Fitting a minibinder to a Gcp-like domain

How does a small, soluble protein cover a patch where leucines and aromatic rings lie right beside arginines and lysines? The oily groups favor burial, while the charged ones need either water or a polar partner. That is the problem posed by our target, a Gcp-like domain-containing protein from the Patescibacteria group.

Here is the target sequence: MWLFLDTHASRLSRFAWMEKGKEPKIIELEGRSNVLLPKLAKDRKNFQLLEGVCVVSGPGSFSAVRTGVLYANLLSRLKKVPLIGMMVEDAVDLSRLAKELTDGRRTTEASKYVAPIYDAEPNITLPKNP

And here is the starting binder, 91 residues long: SEAEEEVEELVDIDVDALLEVFGPSPEAAEDEEEIVEALRRSAKKIKSKEDVLFVLMEFLNSVMKIAGHMSKEELKEFIRRGLKILREKLQ

Folding the sequences together gives this model.
Amino acid sequence: MWLFLDTHASRLSRFAWMEKGKEPKIIELEGRSNVLLPKLAKDRKNFQLLEGVCVVSGPGSFSAVRTGVLYANLLSRLKKVPLIGMMVEDAVDLSRLAKELTDGRRTTEASKYVAPIYDAEPNITLPKNP
Amino acid sequence: SEAEEEVEELVDIDVDALLEVFGPSPEAAEDEEEIVEALRRSAKKIKSKEDVLFVLMEFLNSVMKIAGHMSKEELKEFIRRGLKILREKLQ
Repeated sequence: MWLFLDTHASRLSRFAWMEKGKEPKIIELEGRSNVLLPKLAKDRKNFQLLEGVCVVSGPGSFSAVRTGVLYANLLSRLKKVPLIGMMVEDAVDLSRLAKELTDGRRTTEASKYVAPIYDAEPNITLPKNP
Repeated sequence: SEAEEEVEELVDIDVDALLEVFGPSPEAAEDEEEIVEALRRSAKKIKSKEDVLFVLMEFLNSVMKIAGHMSKEELKEFIRRGLKILREKLQ
């Protein structure tokens, strides 16, 4: 089973469990990206069957896209499963994506780590260093 | 210590690689002690092995927010501290 994560948009997160022979059911969550992990925890048994993680790497808002991409990296490392990053424009047809992932047709795209891609530089003041 | 080595084997995380991929965070730094207290609260709620996964993810997510404000050795020691707390809960 594959997990699809997408937090690139501010105040909107979505995920889907992708299984061979099943249409993915997309779960959308409104609010800050910190609502994603508690919601995934309700599906904790699925992580025993995890075969890979697919994440939208961007472009997206700084804090939102960074959170989803970080979760994907951590899951891949902790569960020792493949990690695939893709641009938002490549995550449109999720039924097709799910078939490709669950059929093992995209394993050559796996990376050790996926970096977030930001749509604009944050408007920031430099943080005070310790 | 032998306990610290065992805890490090629970997590196959390359901190150097994560720092390289994510870079410094411009977000306001969280207090290190608040991160530890949040970990303690979450660890009290562990009922299954999958709960451990989610507690680790929340902890490591918080650590990466402060990673740009610490040396690599300070960061590794902070992670070891958190893993020790978690391991003691899992006994």

Every structure we discuss is predicted, and every verdict on binding is computed from those structures rather than measured.

At the outset, the binder's fourth helix lies across a helical surface of the target, while its second helix meets target Tyr113 and the stretch from Arg66 to Asn73. Each candidate makes one or two swaps in the best design so far, which we call the incumbent.

We begin with aspartate 16 to asparagine, in the binder's second helix, where the aspartate has no lasting contact with the target. So, this candidate versus the incumbent: it is predicted to bind much more weakly, and we drop it. The asparagine finds no partner either, but the binder shifts. Its Leu18 leaves target Tyr113 and its Pro26 leaves target Phe62, while its Glu9 pairs with target Arg77. Any effect of the lost charge seems to be indirect.

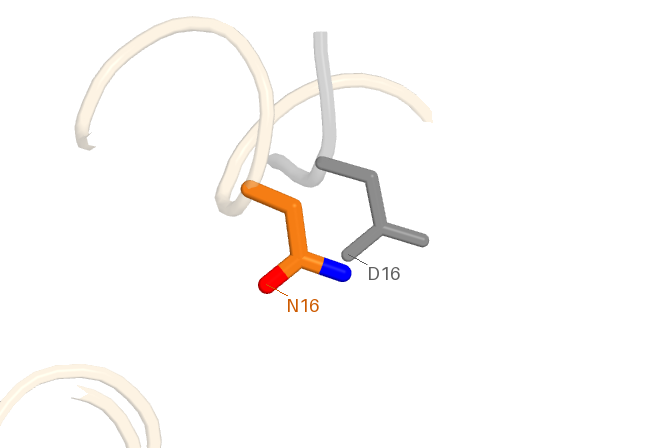
Aspartate 16 to asparagine, with the old side chain gray and the new one orange; target residues are blue in close-ups, though none is near enough to appear here. In every panel, a dashed line is a polar contact in that particular model; the discussion ignores those that don't recur across predictions.

Next is leucine 56 to phenylalanine, in the fourth helix, where the leucine rests against target Leu78. When this swap is modeled, the complex is stabilized, and the candidate becomes the incumbent. The new ring only grazes target Leu78, so the contacts do not explain the gain. Perhaps the larger side chain helps the binder's own packing.

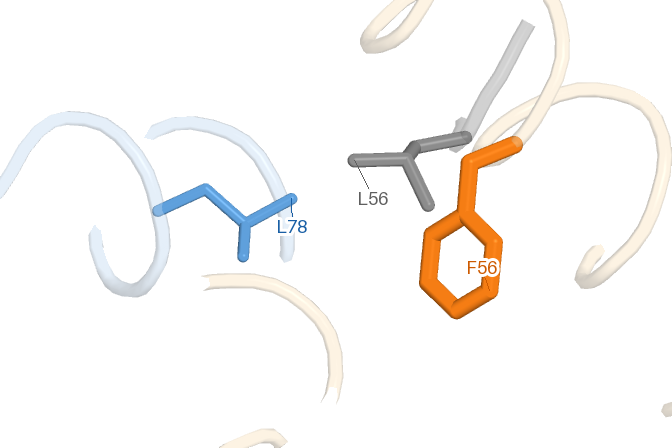
Leucine 56 to phenylalanine, beside target Leu78.

Now we pair valine 21 to threonine with glutamate 50 to aspartate. The valine, in the second helix, sits against target Tyr113 and Ala115; the glutamate, in the fourth, lies along target Arg44. Judged against the incumbent, this candidate's predicted hold is far looser. The binder repositions, with its Thr21 on target Val69 and its Asp50 bonding to target Gln48 and Lys79, while its Phe22 loses its packing with target Arg66, Val69 and Pro116. A hydroxyl in a nonpolar spot may be the trouble, but this pair cannot tell us which swap matters.

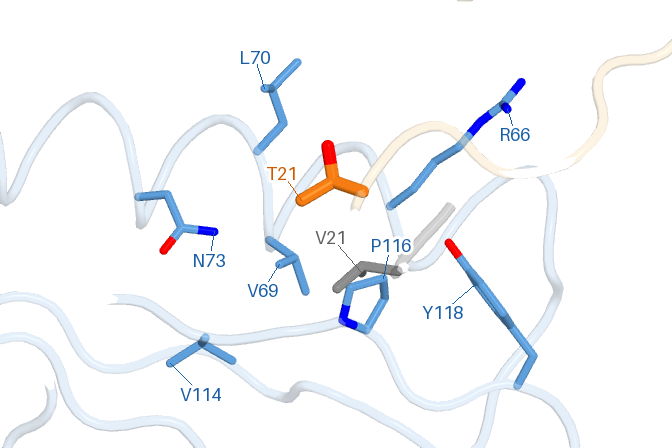
Valine 21 to threonine, with the old binder laid onto the new pose, near target Arg66, Val69, Leu70 and Pro116.

Take glutamate 50 to aspartate again, this time with asparagine 61 to lysine. The glutamate leans on target Arg44, and the asparagine, farther along the same helix, fits against target Leu70 and Tyr71. What happens to predicted binding is that it goes down sharply. The binder has no reliable placement on the target, so there are no new contacts to read.

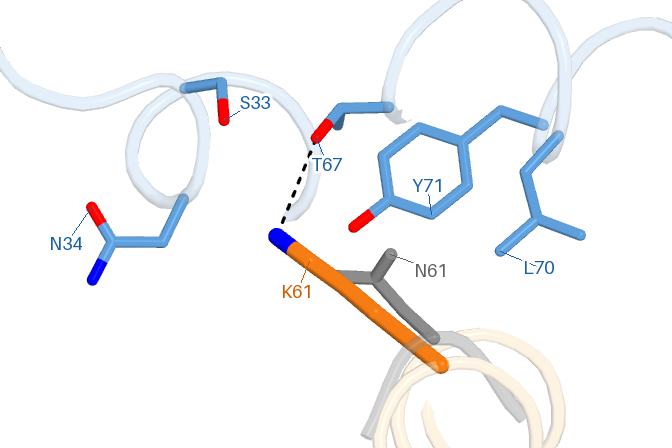
Asparagine 61 to lysine, with target Thr67, Leu70 and Tyr71 among its neighbors.

Consider methionine 57 to leucine. From the middle of the fourth helix, the methionine reaches target Leu37, Tyr71, Leu74 and Leu75. Computed affinity after this swap stands far below that of the incumbent, and no trustworthy complex emerges. Both side chains are hydrophobic, so the likely issue is shape: a slender, flexible methionine can thread between neighbors where a shorter, branched leucine may not fit.

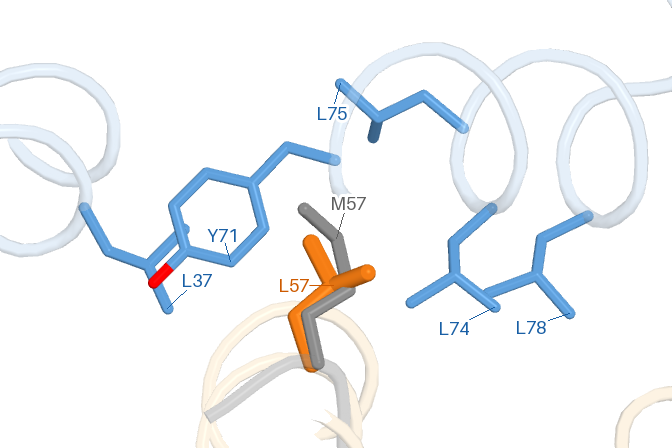
Methionine 57 to leucine, among target Leu37, Tyr71, Leu74, Leu75 and Leu78.

Here is asparagine 61 to lysine alone, at the position facing target Leu70 and Tyr71. So, the lysine candidate versus the incumbent: it is expected to bind far more weakly. Again the binder's placement is uncertain. This swap is enough by itself to do the damage, probably because a long, charged side chain is hard to bury where a small, neutral amide sits.

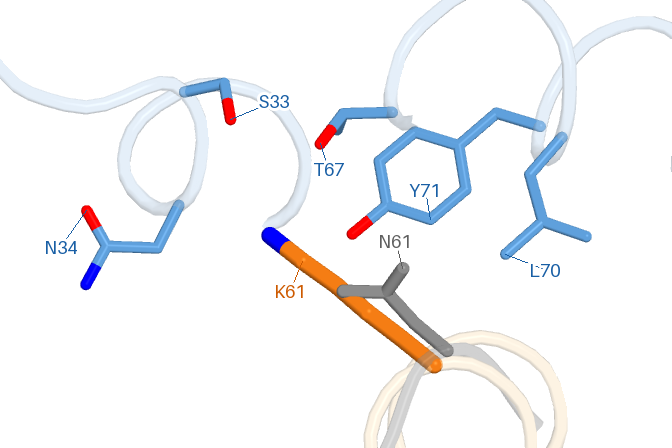
Asparagine 61 to lysine, near target Ser33, Asn34, Thr67, Leu70 and Tyr71.

Aspartate 16 to asparagine returns, now in a binder carrying Phe56, with the aspartate still lacking a steady partner. When it is modeled, the complex is strongly destabilized. The asparagine stays clear of the target, yet binder Val21 loses target Ala115 and binder Phe22 no longer lies against target Arg66. The local contacts offer no explanation, though the aspartate might help steady the start of its own helix.

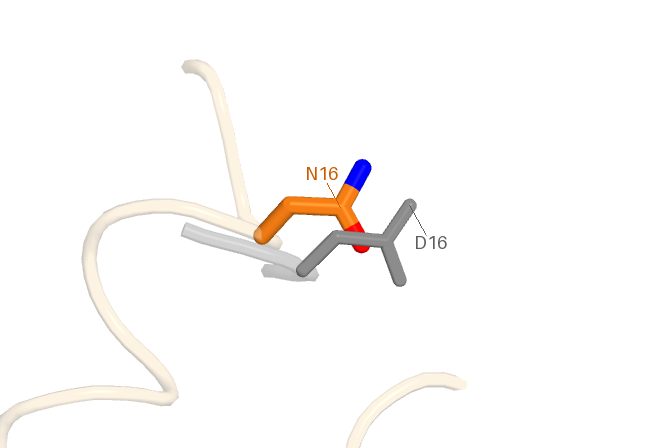
Aspartate 16 to asparagine, with no target residue close enough to draw.

The next candidate combines glutamate 50 to aspartate and leucine 53 to isoleucine, both in the fourth helix. The glutamate touches target Arg44, and the leucine nestles among target Leu75, Leu78 and Lys79. Judged against the incumbent, the modeled hold is looser. Binder Asp50 forms a salt bridge with target Lys79, but the isoleucine keeps only target Leu78. Plausibly an exposed ion pair does not repay the lost packing, although the two effects are not separated here.

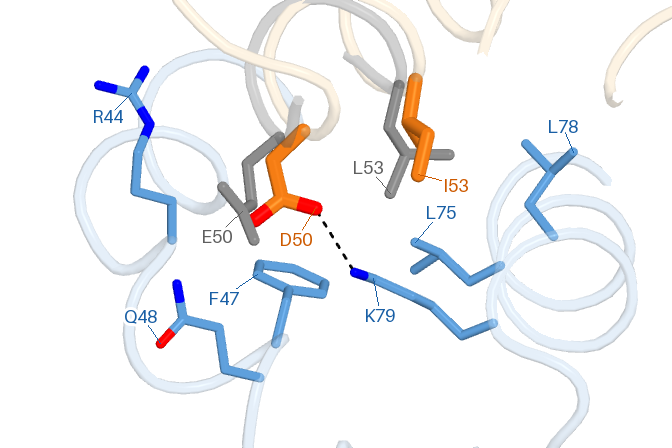
Leucine 53 to isoleucine and glutamate 50 to aspartate, facing target Arg44, Gln48, Leu75, Leu78 and Lys79.

Now come glutamate 9 to lysine and alanine 29 to glutamate. The first position, in the first helix, just brushes target Leu78; the second, in a loop, has no regular contact. What happens to predicted binding is that it goes up, and both swaps join Phe56 in the incumbent. The lysine still only brushes target Leu78, and the new glutamate finds no partner. The contacts leave this unexplained. Redistributed charge may help, but neither swap can claim the credit alone.

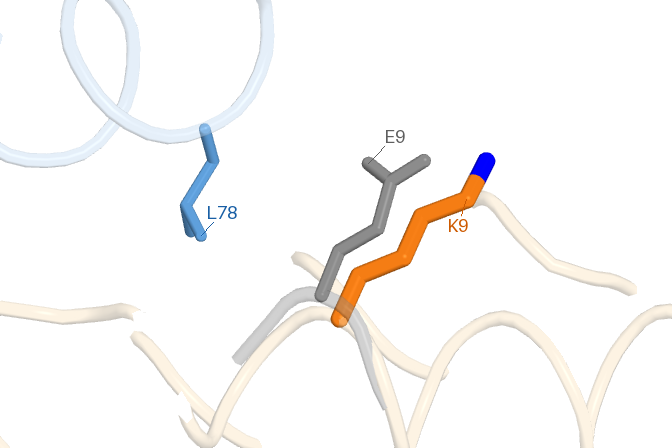
Glutamate 9 to lysine, near target Leu78.

We turn to two loop swaps, aspartate 14 to leucine and proline 26 to leucine. The aspartate skims target Tyr113, and the proline sits on target Phe62. Predicted affinity after these swaps stands far below the incumbent's. The binder moves, its Leu14 meeting target Leu74 and its Leu26 scarcely reaching target Thr125, while its Ala17 and Leu18 come off target Tyr113. Aspartate and proline often set the shape of loops, so either replacement could misalign the helix between them.

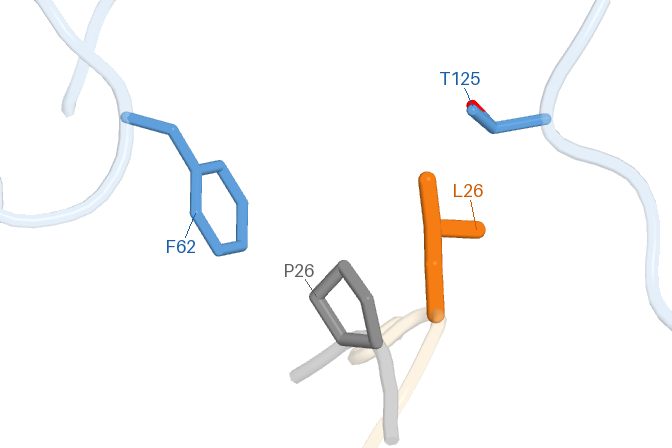
Proline 26 to leucine, with target Phe62 and Thr125.

Proline 26 to leucine appears again, with glutamate 20 to alanine. The proline's partner is target Phe62, while the glutamate, in the second helix, has no steady one. So, this pair versus the incumbent: the candidate is predicted to bind much more weakly. Neither new side chain holds a contact, and binder Leu18 loses target Tyr113. Suspicion falls on losing the proline's rigid ring, though that swap is never tested alone.

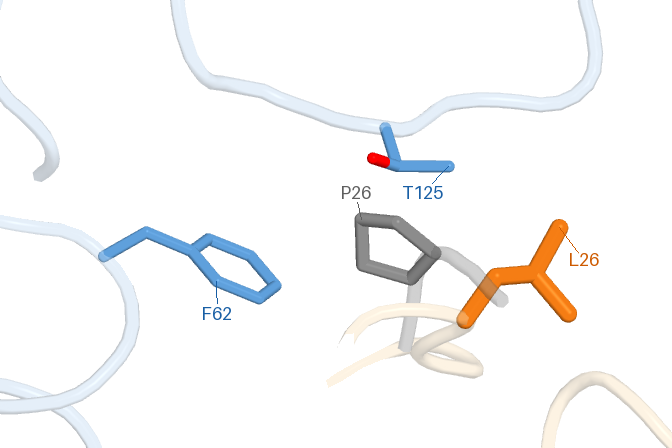
Proline 26 to leucine, shown alongside target Phe62 and Thr125.

What about leucine 18 to isoleucine with phenylalanine 54 to tyrosine? The leucine, in the second helix, touches target Tyr113, and the phenylalanine, in the fourth, lies against target Ala41, Arg44 and Phe47. When these swaps are modeled, the complex is greatly destabilized, leaving no dependable arrangement to inspect. Branching nearer the backbone could strain the helix, or the added hydroxyl could lack room; we cannot say which.

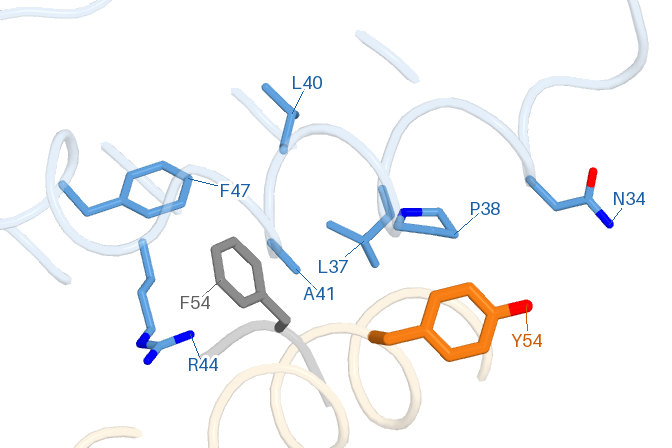
Phenylalanine 54 to tyrosine, near target Leu37, Leu40, Ala41, Arg44 and Phe47.

Next we have valine 21 to threonine by itself, at the contact with target Tyr113 and Ala115. Judged against the incumbent, its computed hold is much looser. The threonine keeps target Tyr113 but not Ala115, and binder Phe22 loses packing with target Arg66 and Val69, even as binder Pro24 gains contacts. Threonine has nearly the shape of valine, which suggests that polarity is what this position tolerates poorly.

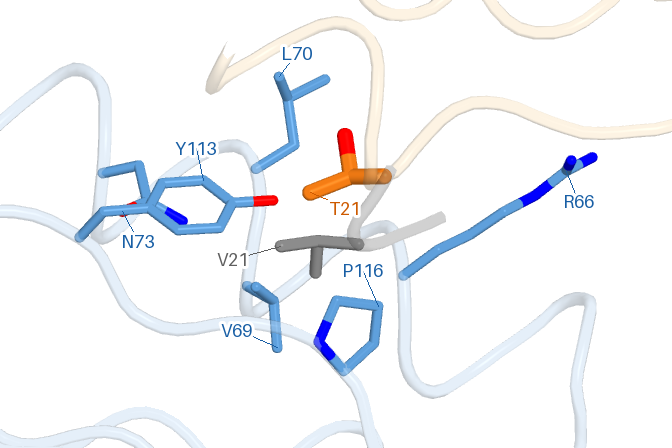
Valine 21 to threonine, with the old binder superimposed on the new pose, near target Arg66, Val69, Tyr113 and Pro116.

Now aspartate 14 to leucine comes with glutamate 50 to glutamine. The aspartate lightly touches target Tyr113; the glutamate rests on target Arg44 and hydrogen-bonds to target Gln48. What happens to modeled binding is that it falls steeply. The glutamine stays on target Arg44 without that hydrogen bond, the leucine again finds target Leu74, and binder Phe22 loses its backbone hydrogen bond to target Arg66. The leucine may pull its loop out of place, but the lost charge could matter too.

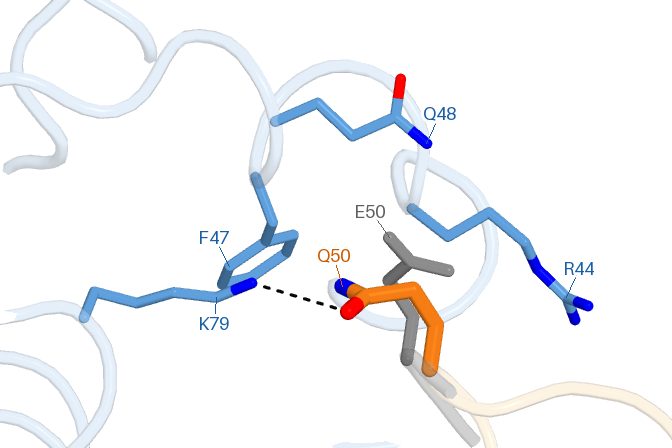
Glutamate 50 to glutamine, with target Arg44, Phe47, Gln48 and Lys79.

This candidate carries phenylalanine 22 to histidine and phenylalanine 54 to glycine. The first ring, ending the second helix, sits among target Arg66, Val69, Leu70, Asn73 and Pro116; the second covers target Ala41, Arg44 and Phe47. Expected affinity afterward stands far below that of the incumbent. The histidine keeps much of the packing and hydrogen-bonds to target Asn73, but loses target Arg66. The glycine makes only glancing contact with target Leu37. Both changes probably reduce nonpolar burial, in unknown shares.

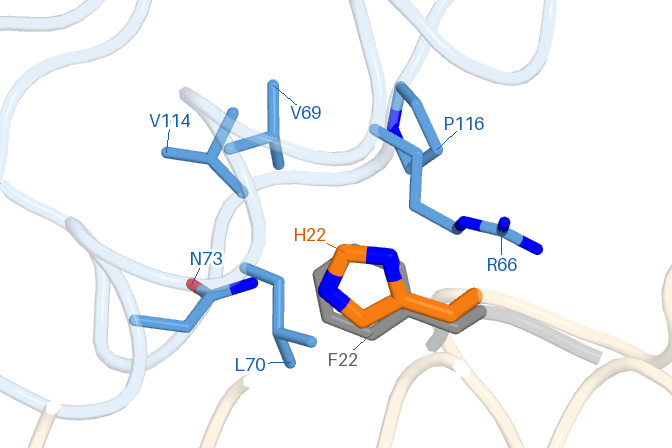
Phenylalanine 22 to histidine, among target Arg66, Val69, Leu70, Asn73 and Pro116.

Then there is phenylalanine 22 to valine, in that same pocket, with leucine 60 to alanine, where the fourth helix meets target Leu74. So, this candidate versus the incumbent: in the prediction, it binds far more weakly. The valine retains only the backbone hydrogen bond to target Arg66, and the alanine hardly reaches target Leu70 and Leu74. The binder slides, taking its Leu18 and Val21 off target Tyr113. Together, the smaller side chains likely leave too much space unfilled.

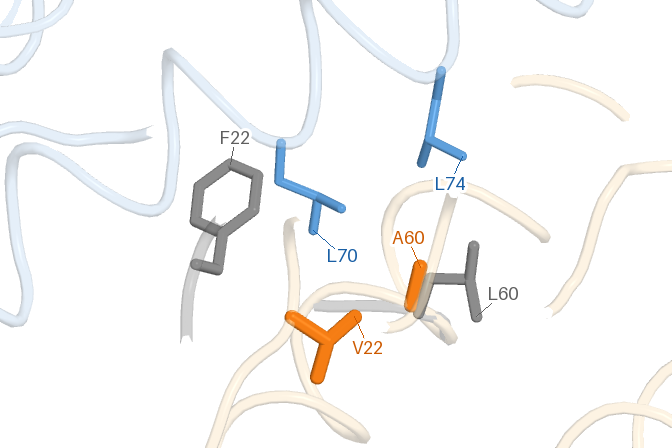
Phenylalanine 22 to valine and leucine 60 to alanine, with the old binder overlaid on the new pose, beside target Leu70 and Leu74.

Consider alanine 17 to glutamate with glutamate 50 to lysine. The alanine, in the second helix, lies against target Tyr113, and the original glutamate engages target Arg44 and Gln48. Judged against the incumbent, the predicted hold is far looser. Yet binder Glu17 forms salt bridges with target Arg77 and Lys112 and a hydrogen bond with target Tyr113, while binder Lys50 lies along target Arg44 and Gln48. Stripping water from the new carboxylate may cost more than those bonds return, or the lysine may be repelled by the arginine beside it.

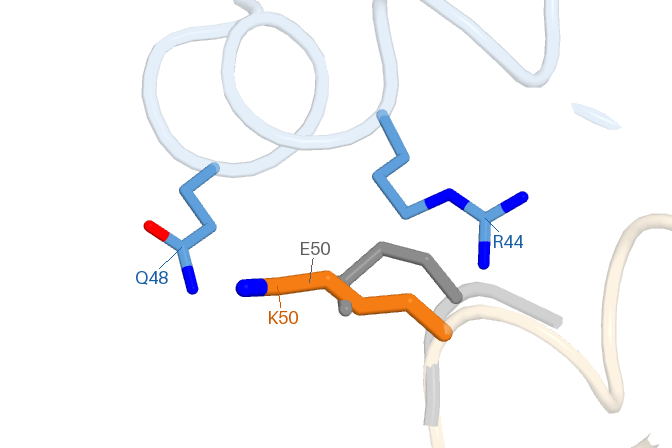
Glutamate 50 to lysine, next to target Arg44 and Gln48.

Now take alanine 17 to glycine with glutamate 58 to arginine. The alanine contacts target Tyr113, while the glutamate, in the fourth helix, grazes target Leu37 and Tyr71. What happens to computed binding is that it drops a long way. The glycine only skims target Tyr113, the arginine only skims target Leu37, and binder Asn61 loses its hydrogen bond to target Tyr71. Glycine removes a methyl group and tends to loosen helices, but the charge reversal may also contribute.

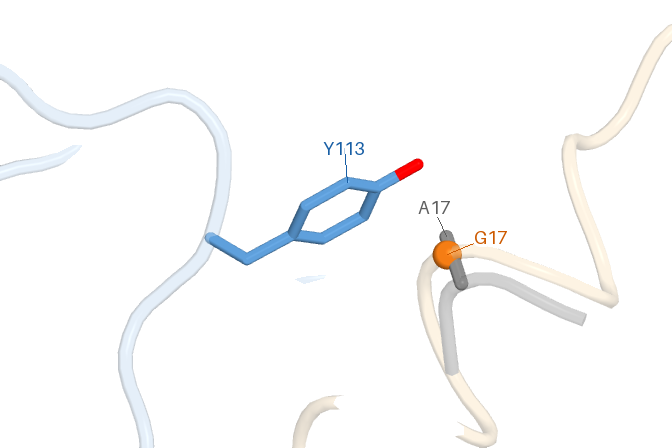
Alanine 17 to glycine, beside target Tyr113.

The best design overall therefore carries leucine 56 to phenylalanine, glutamate 9 to lysine and alanine 29 to glutamate. It is predicted to bind far better than the start, with a confidently modeled interface.

Its sequence is: SEAEEEVEKLVDIDVDALLEVFGPSPEAEEDEEEIVEALRRSAKKIKSKEDVLFVFMEFLNSVMKIAGHMSKEELKEFIRRGLKILREKLQ

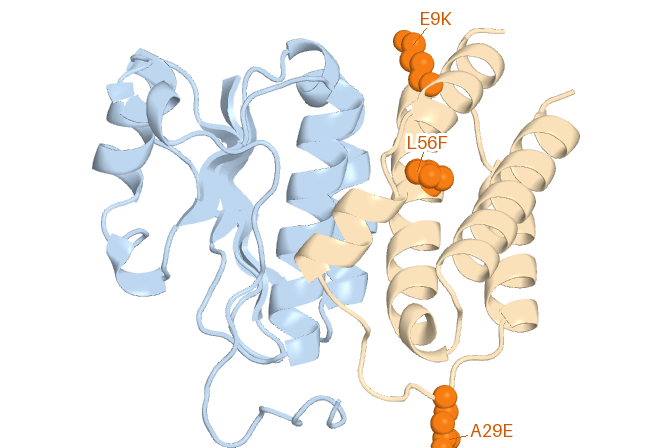
The whole final complex, with the target pale blue, the binder pale orange and the side chains that differ from the start as orange spheres.

What, then, does this target want? From the binder's second helix, the predictions favor a large nonpolar ring, Phe22, in the pocket by target Val69, Leu70 and Pro116, with the backbone hydrogen-bonded to target Arg66. They favor the binder's nonpolar Ala17, Leu18 and Val21 around target Tyr113, and its Pro26 on target Phe62. Along the binder's fourth helix, they favor hydrophobic Leu53, Phe54 and Leu60, a flexible Met57 and a compact, neutral Asn61, with Glu50 beside target Arg44 and Gln48.

The clearest things to avoid in the binder come from single swaps: threonine at 21, leucine at 57, lysine at 61 and asparagine at 16. The other interface preferences rest on paired swaps and are less certain, though they do show that a new salt bridge is no guarantee of better predicted binding. On this evidence, the predictions favor preserving the close-fitting center and seeking gains at positions such as 9, 29 and 56 that touch the target little or not at all, while remembering that position 16 has no steady contact either and still matters.